Q: What surface of the target does this minibinder cover?

A: A mostly helical, largely hydrophobic face of the biotin synthesis protein BioH, from Gammaproteobacteria. All structures here, and all gains or losses in binding, are computed rather than measured.

Q: The target sequence is: MTVASSPCFSAREGWPGIKPEILGGFQQQLSDDFQRTVERFLALQTLGTETARQDARTLKSVVLAQPMPDVDVLNGGLEILKTVDLREALKNVNMPFLRLYGYLDGLVPRKIVPLLDTLWPHSTSQIMAKAAHAPFISHPAAFCQALMTLKSSL

The 68-residue starting binder is: SNFNSISVDDLIYIFRLHKKVNPRVDIESVERLVRRYDKDGSGRLDPRQVRLILALVSFDSMFGARIQ

Here is the predicted structure of the unmutated complex.
Amino acid sequence: MTVASSPCFSAREGWPGIKPEILGGFQQQLSDDFQRTVERFLALQTLGTETARQDARTLKSVVLAQPMPDVDVLNGGLEILKTVDLREALKNVNMPFLRLYGYLDGLVPRKIVPLLDTLWPHSTSQIMAKAAHAPFISHPAAFCQALMTLKSSL
Amino acid sequence: SNFNSISVDDLIYIFRLHKKVNPRVDIESVERLVRRYDKDGSGRLDPRQVRLILALVSFDSMFGARIQ
């Protein structure tokens, strides 16, 4: 199962995604103001939902209560998000493969869902109409039910 | 749909399936995190606990960071 995930986060020809300059902007801002940048990125994950402000506070409180990784580690992770493309590599996955998305997700656009349905015919997709990038925060009971439905189908 | 809880073992199993499509997941760190949230030792987690676990795992997976 994947949640609000894309094999290729960056926008490319014919592929909806995050513009690379936006990810580059976060990398630059991490070096300048680490905590504010992390908080902004977390807030983007909830944007557009009915509970966006409360959910952003929940994400910030949980993530910032942990020891933060080095800036270089976080920038390395952002660089991987900018450059990775797993669309071909994951065609060979032949196990149960549920893909769960938020309809309102601004980071993983819902337009990729039919493209991935075609690319990975062994997978199935579910779109949660009122969720964004963090359906486990905004709709925890419905999210957990989706997990258990997947397990039951194995 | 009235969901009460998910077992710790079921959640860990789902994360092991997830690792097959996202190799950035550090499954041992995730298992420790999941078991840490089972404070009463019941072997079950409610959806509010699950959402906190997923918030941490999603952040670590996205940035390549390791959780403790």

Each round mutates the best binder so far, the reference. Is valine 50 to arginine, with glycine 64 to leucine, an upgrade?

A: No, a predicted downgrade. Neither design docks convincingly, so contacts can't explain it.

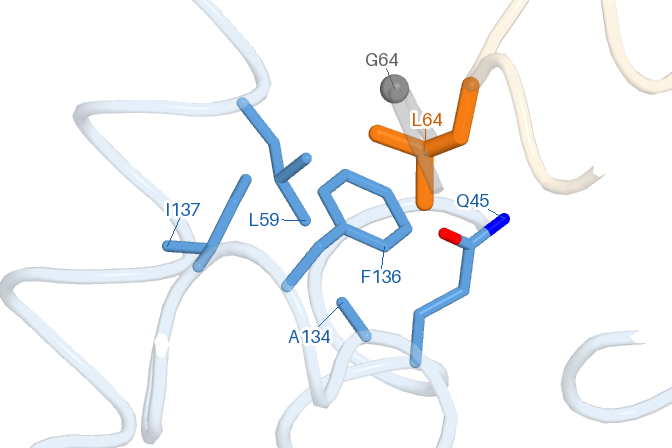
Glycine 64 to leucine near target Leu59 and Phe136, with the old binder overlaid on the new pose (old residue gray, new orange, target blue). Dashes in these pictures mark polar contacts in a single prediction; a bond that most other predictions lack is treated as absent in the text.

Q: Phenylalanine 3 to histidine, phenylalanine 59 to serine and alanine 65 to phenylalanine: tighter, looser or the same?

A: Looser, as modelled. The binder's placement stays uncertain, as does the cause.

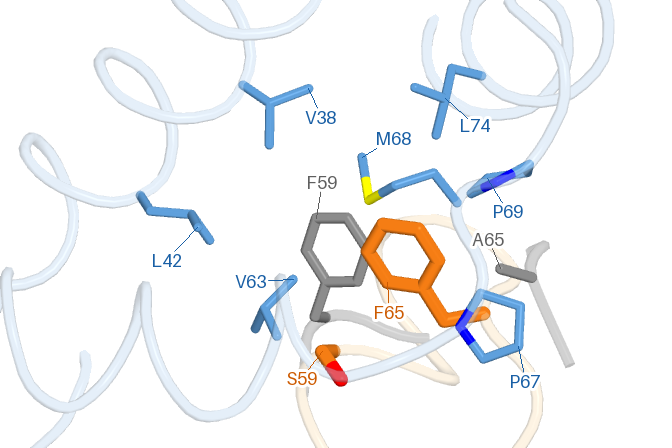
Alanine 65 to phenylalanine and phenylalanine 59 to serine, near target Val38 and Pro69.

Q: Would binding suffer with serine 1 to histidine and aspartate 10 to glutamine?

A: Yes, it's predicted to, again without a reliable structure to interpret.

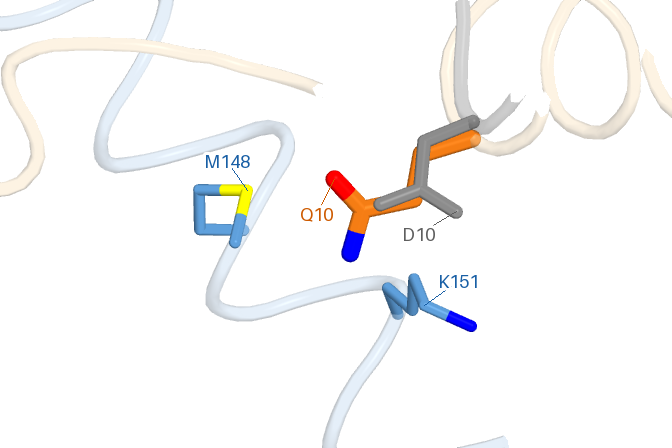
Aspartate 10 to glutamine, near target Met148 and Lys151.

Q: Will leucine 56 to isoleucine, with aspartate 60 to phenylalanine, bind worse?

A: No, far better by prediction, making this the reference. The binder now docks clearly: on its third helix, Ile56 meets target Val62 and Gln66, and Phe60 meets target Gln66, Met68 and Pro69. A ring probably suits this largely nonpolar patch better than a charge, though neither mutation is isolated.

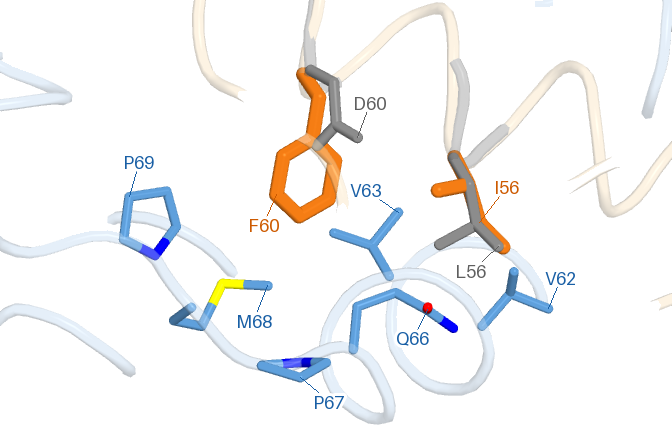
Leucine 56 to isoleucine and aspartate 60 to phenylalanine, near target Val62, Gln66 and Met68.

Q: Would arginine 24 to proline, phenylalanine 60 to aspartate and phenylalanine 63 to tryptophan beat that?

A: Probably not; predicted binding falls far short, and docking becomes uncertain. In the reference, Arg24 hydrogen-bonds to target Gly77's backbone, and Phe63 nestles among target Phe26, Phe41, Leu74 and Leu78. Losing that bond, crowding that pocket or restoring the charge at 60 could each hurt.

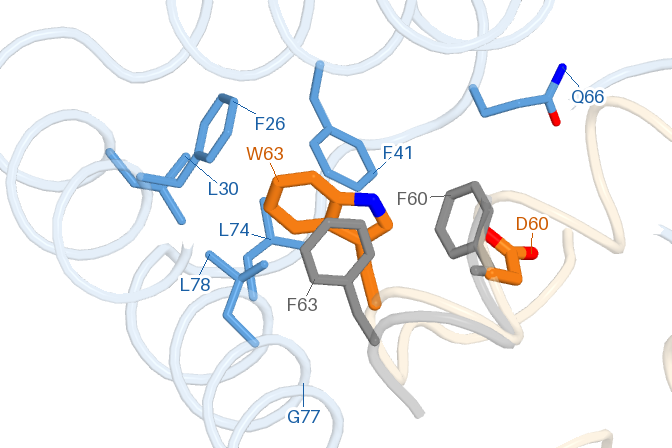
Phenylalanine 63 to tryptophan and phenylalanine 60 to aspartate, near target Phe41, Gln66 and Leu74.

Q: Is arginine 24 to valine, with valine 50 to isoleucine, an upgrade?

A: No, a computed downgrade. Ile50 still touches target Cys144, but Val24, in a binder loop, loses arginine's hold on target Gly77 and Ile80, probably for lack of reach.

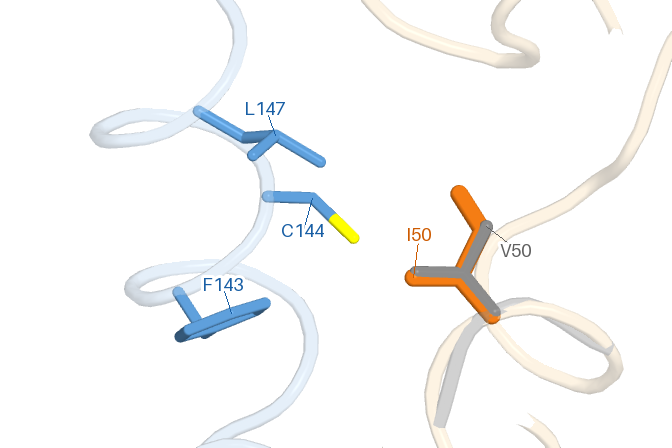
Valine 50 to isoleucine, near target Phe143, Cys144 and Leu147.

Q: What's the verdict on lysine 20 to arginine, arginine 51 to methionine and phenylalanine 59 to aspartate?

A: Much looser by prediction, with no dependable placement. In the reference, Lys20 touches target Met95, Arg51 hydrogen-bonds to target Ile137's backbone, and Phe59 sits among target Val38, Phe41, Leu42, Val63 and Met68. Putting a charge in that oily pocket is the likeliest culprit.

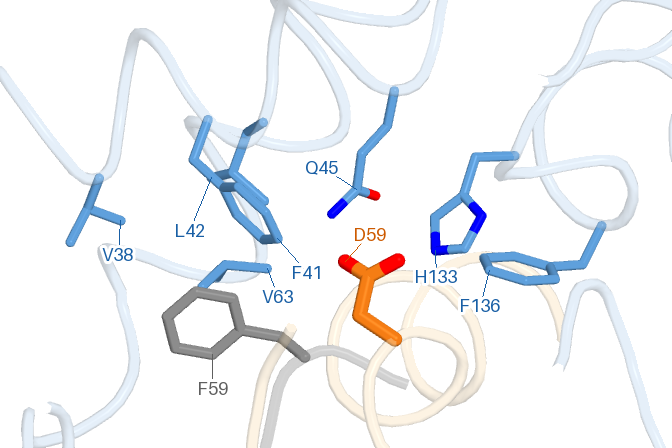
Phenylalanine 59 to aspartate, overlaid on the earlier pose, near target Val38, Phe41 and Leu42.

Q: Would binding suffer with arginine 24 to histidine alone?

A: Yes, in the prediction. His24 keeps contact with target Ile80 but loses the hydrogen bond, and binder Phe59 slips from target Phe41 and Met68. Despite some gains elsewhere, arginine's longer side chain seems to fit better.

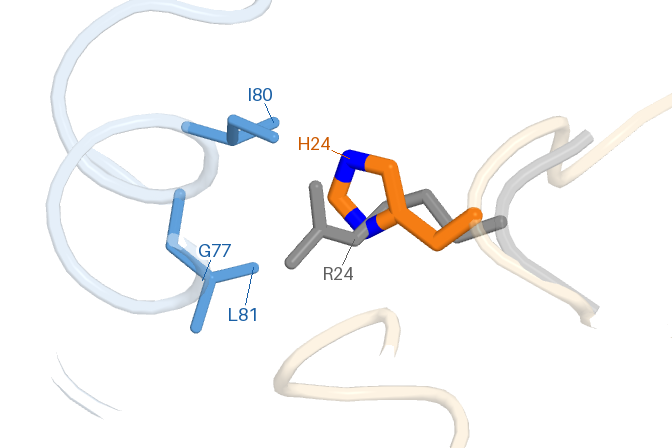
Arginine 24 to histidine, near target Gly77, Ile80 and Leu81.

Q: Will arginine 24 to lysine, with phenylalanine 60 to tyrosine, bind worse?

A: Yes, far worse, as modelled. Lys24 keeps the charge but only grazes the target. Tyr60 gains a hydrogen bond to target Pro67's backbone but leaves target Met68. Either conservative mutation may disturb a close fit.

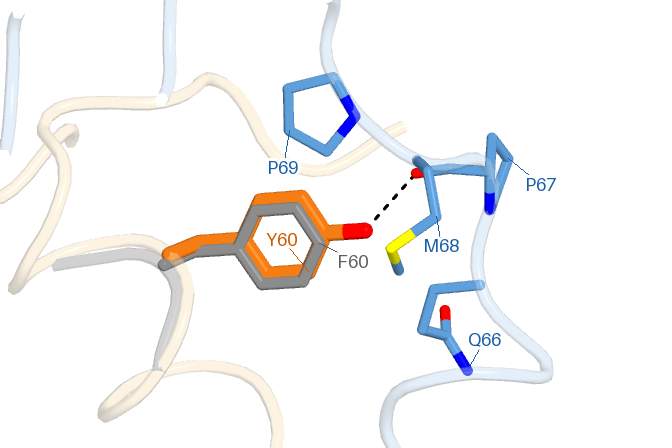
Phenylalanine 60 to tyrosine, near target Gln66, Pro67, Met68 and Pro69.

Q: Would alanine 65 to tyrosine beat the reference?

A: Probably not; it's expected to fall short. This loop residue keeps target Pro69 and adds target Val73, but binder Phe60 loses that proline, suggesting the rings compete for space.

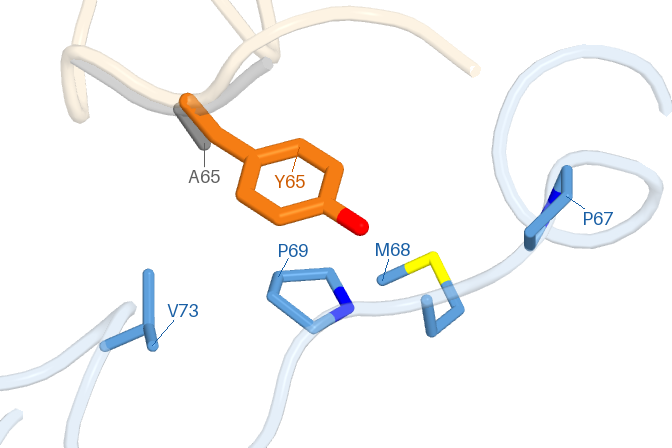
Alanine 65 to tyrosine, near target Pro69 and Val73.

Q: Are proline 23 to isoleucine, arginine 51 to glutamate and leucine 52 to glutamate an upgrade?

A: No, a predicted downgrade. Glu52 retains target Val62, but Ile23 only brushes target Leu86, and Glu51 loses the hydrogen bond to target Ile137. Those weakened contacts may be responsible.

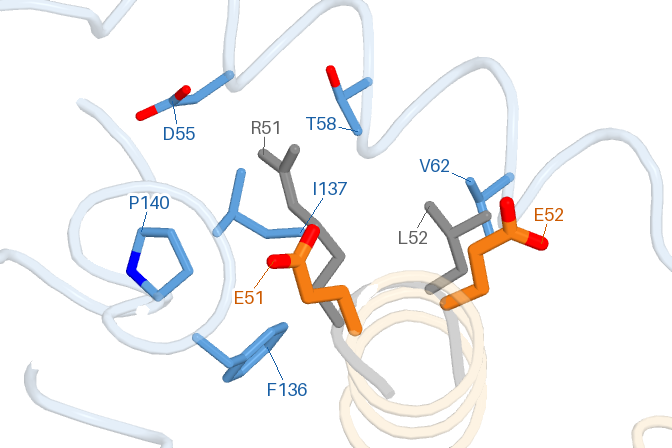
Arginine 51 and leucine 52 to glutamate, near target Val62 and Ile137.

Q: Glutamine 68 to leucine: tighter, looser or the same?

A: Looser, by computation. The binder's last residue touches target Pro67 either way. Binder Phe59 loses target Met68, for no obvious reason.

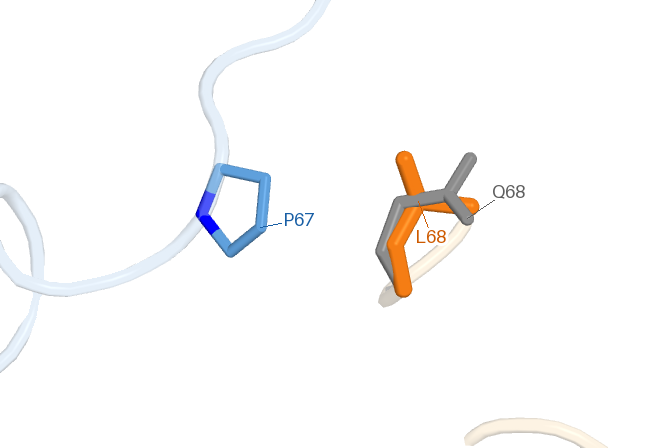
Glutamine 68 to leucine, beside target Pro67.

Q: Would binding suffer with histidine 18 to glutamate?

A: No, predicted binding improves, and this becomes the reference. On the binder's first helix, His18 hydrogen-bonds to target Met1's backbone and touches target Thr2; Glu18 merely skims both. Binder Ile14 gains target Leu150, while binder Arg24 releases target Gly77 and Ile80. These contacts don't readily explain the improvement.

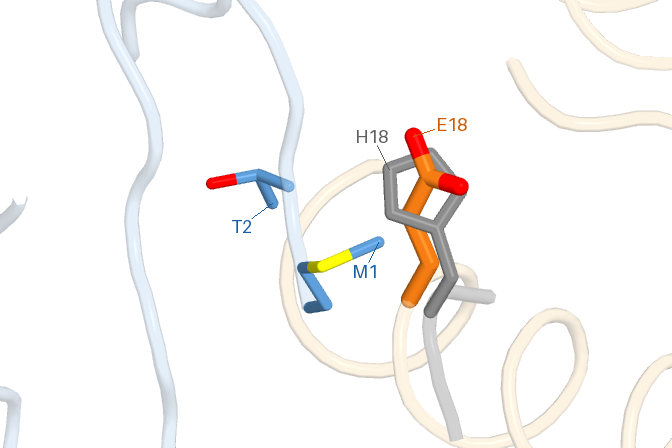
Histidine 18 to glutamate, near target Met1 and Thr2.

Q: Will asparagine 2 to arginine, aspartate 10 to glutamate and isoleucine 56 to valine bind worse?

A: No, about equally in the prediction, so the reference stays. Glu10 preserves the salt bridge to target Lys151, Val56 still meets target Val62 and Gln66, and Arg2 hardly reaches the target.

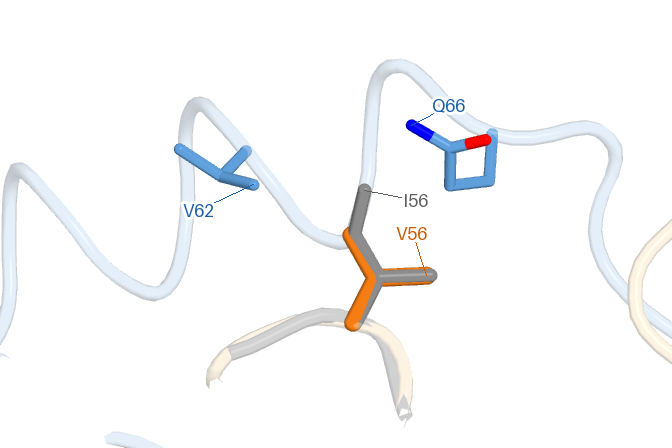
Isoleucine 56 to valine, near target Val62 and Gln66.

Q: Would proline 47 to methionine, leucine 52 to aspartate and leucine 54 to tyrosine beat the reference?

A: Most likely, yes; predicted binding improves, and all three carry forward. On the third helix, Met47 extends from target Cys144 to Pro140 and Ala141, while Tyr54 adds target Val3 and Leu147 to Phe136 and Phe143. Asp52 keeps target Val62. Broader packing plausibly outweighs binder Arg51's lost hydrogen bond, though no single mutation can be credited.

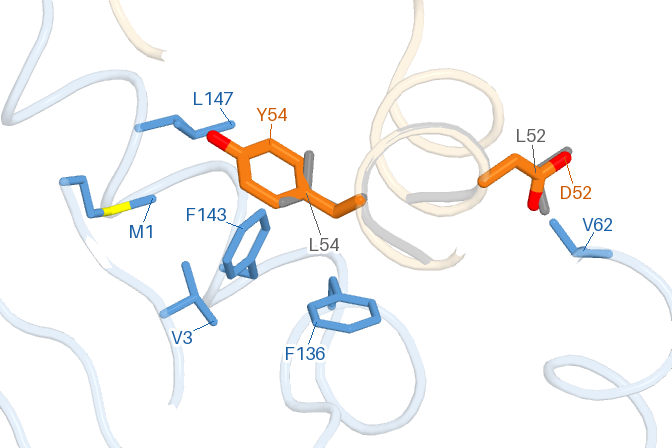
Leucine 54 to tyrosine and leucine 52 to aspartate, near target Val62, Phe136 and Phe143.

Q: Is arginine 48 to glutamate, with serine 58 to histidine, an upgrade?

A: No, a predicted sideways move, and it isn't kept. Binder position 48 has no lasting target contact either way. His58 adds target His133 and a hydrogen bond to target Val3's backbone, perhaps offset by binder Val21 losing target Leu90.

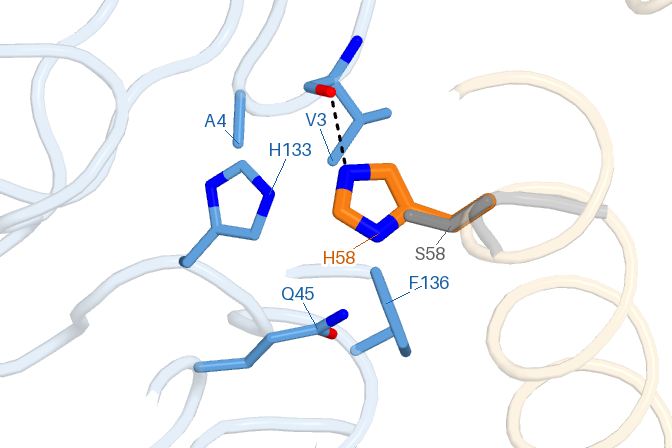
Serine 58 to histidine, near target Val3, His133 and Phe136.

Q: What's the verdict on phenylalanine 3 to threonine with arginine 24 to valine?

A: Looser, as modelled. In the reference, Phe3 lies against target Cys144 and Met148, and Arg24 now rests on target Phe9 and Leu81. Both shorter replacements largely lose touch, which probably accounts for it.

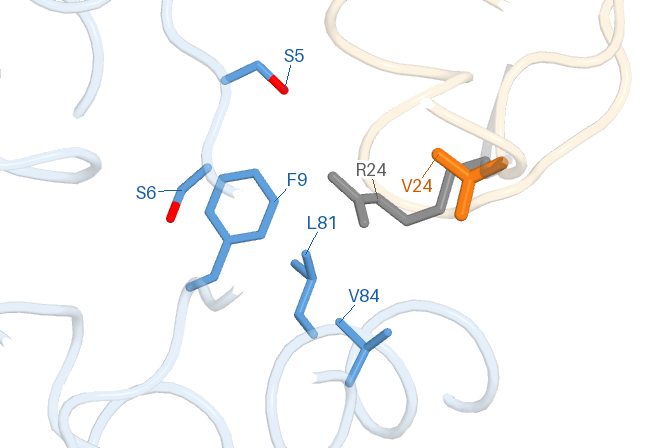
Arginine 24 to valine, near target Phe9 and Leu81.

Q: Would binding suffer with leucine 17 to isoleucine?

A: No, it's expected to hold steady, and the reference stands. This first-helix residue swaps target Leu154 for Phe97, apparently an even hydrophobic trade.

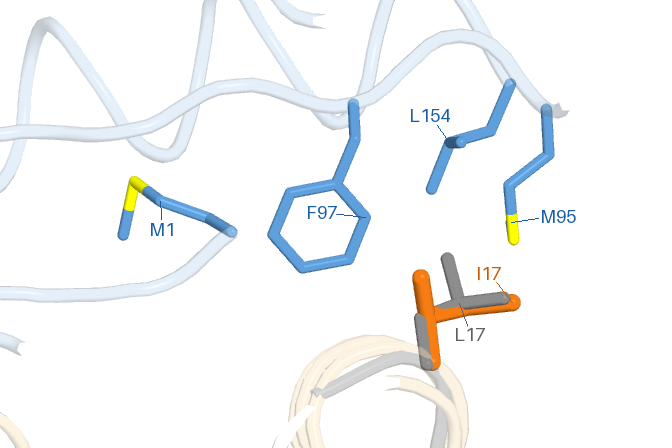
Leucine 17 to isoleucine, near target Phe97 and Leu154.

Q: Will tyrosine 37 to phenylalanine bind worse?

A: No, about equally by prediction, so tyrosine stays. On the binder's second helix, Tyr37 only grazes target Val62 and Phe37 makes no stable contact, so the hydroxyl seems unimportant.

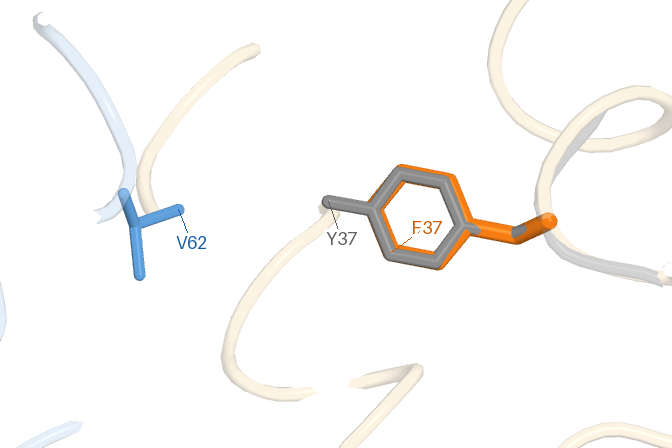
Tyrosine 37 to phenylalanine, near target Val62.

Q: Which design ranks best overall?

A: The one carrying Glu18, Met47, Asp52, Tyr54, Ile56 and Phe60, predicted to bind far better than the start: SNFNSISVDDLIYIFRLEKKVNPRVDIESVERLVRRYDKDGSGRLDMRQVRDIYAIVSFFSMFGARIQ

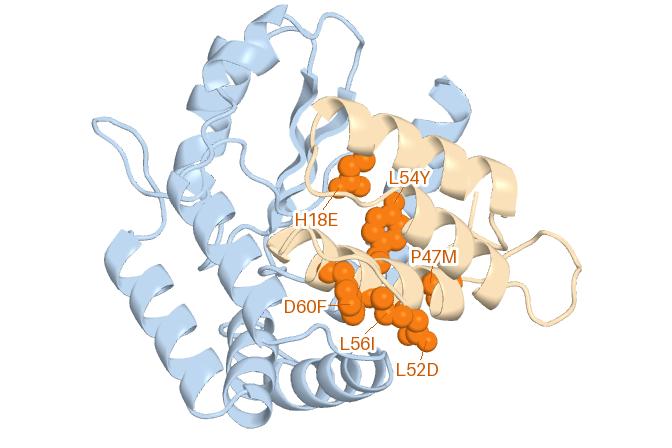
The final complex, with target pale blue, binder pale orange and mutated side chains as orange spheres.

Q: What does this target want from a binder?

A: The predictions favor a hydrophobic face on the binder's third helix: Phe59 and Phe63 around target Phe41, Phe60 against target Met68, and isoleucine or valine at 56. Binder Met47 and Tyr54 spread that packing toward target Pro140 and Leu147. Around this core, they favor the binder's long Arg24 and accept either acidic residue at 10, opposite target Lys151.

They disfavor designs with aspartate at binder positions 59 or 60, shorter residues at 24, tyrosine at 65 or leucine at 68, though some of that evidence comes from combined mutations. Extra hydrogen bonds don't ensure better predicted binding; preserving the nonpolar fit appears to matter more.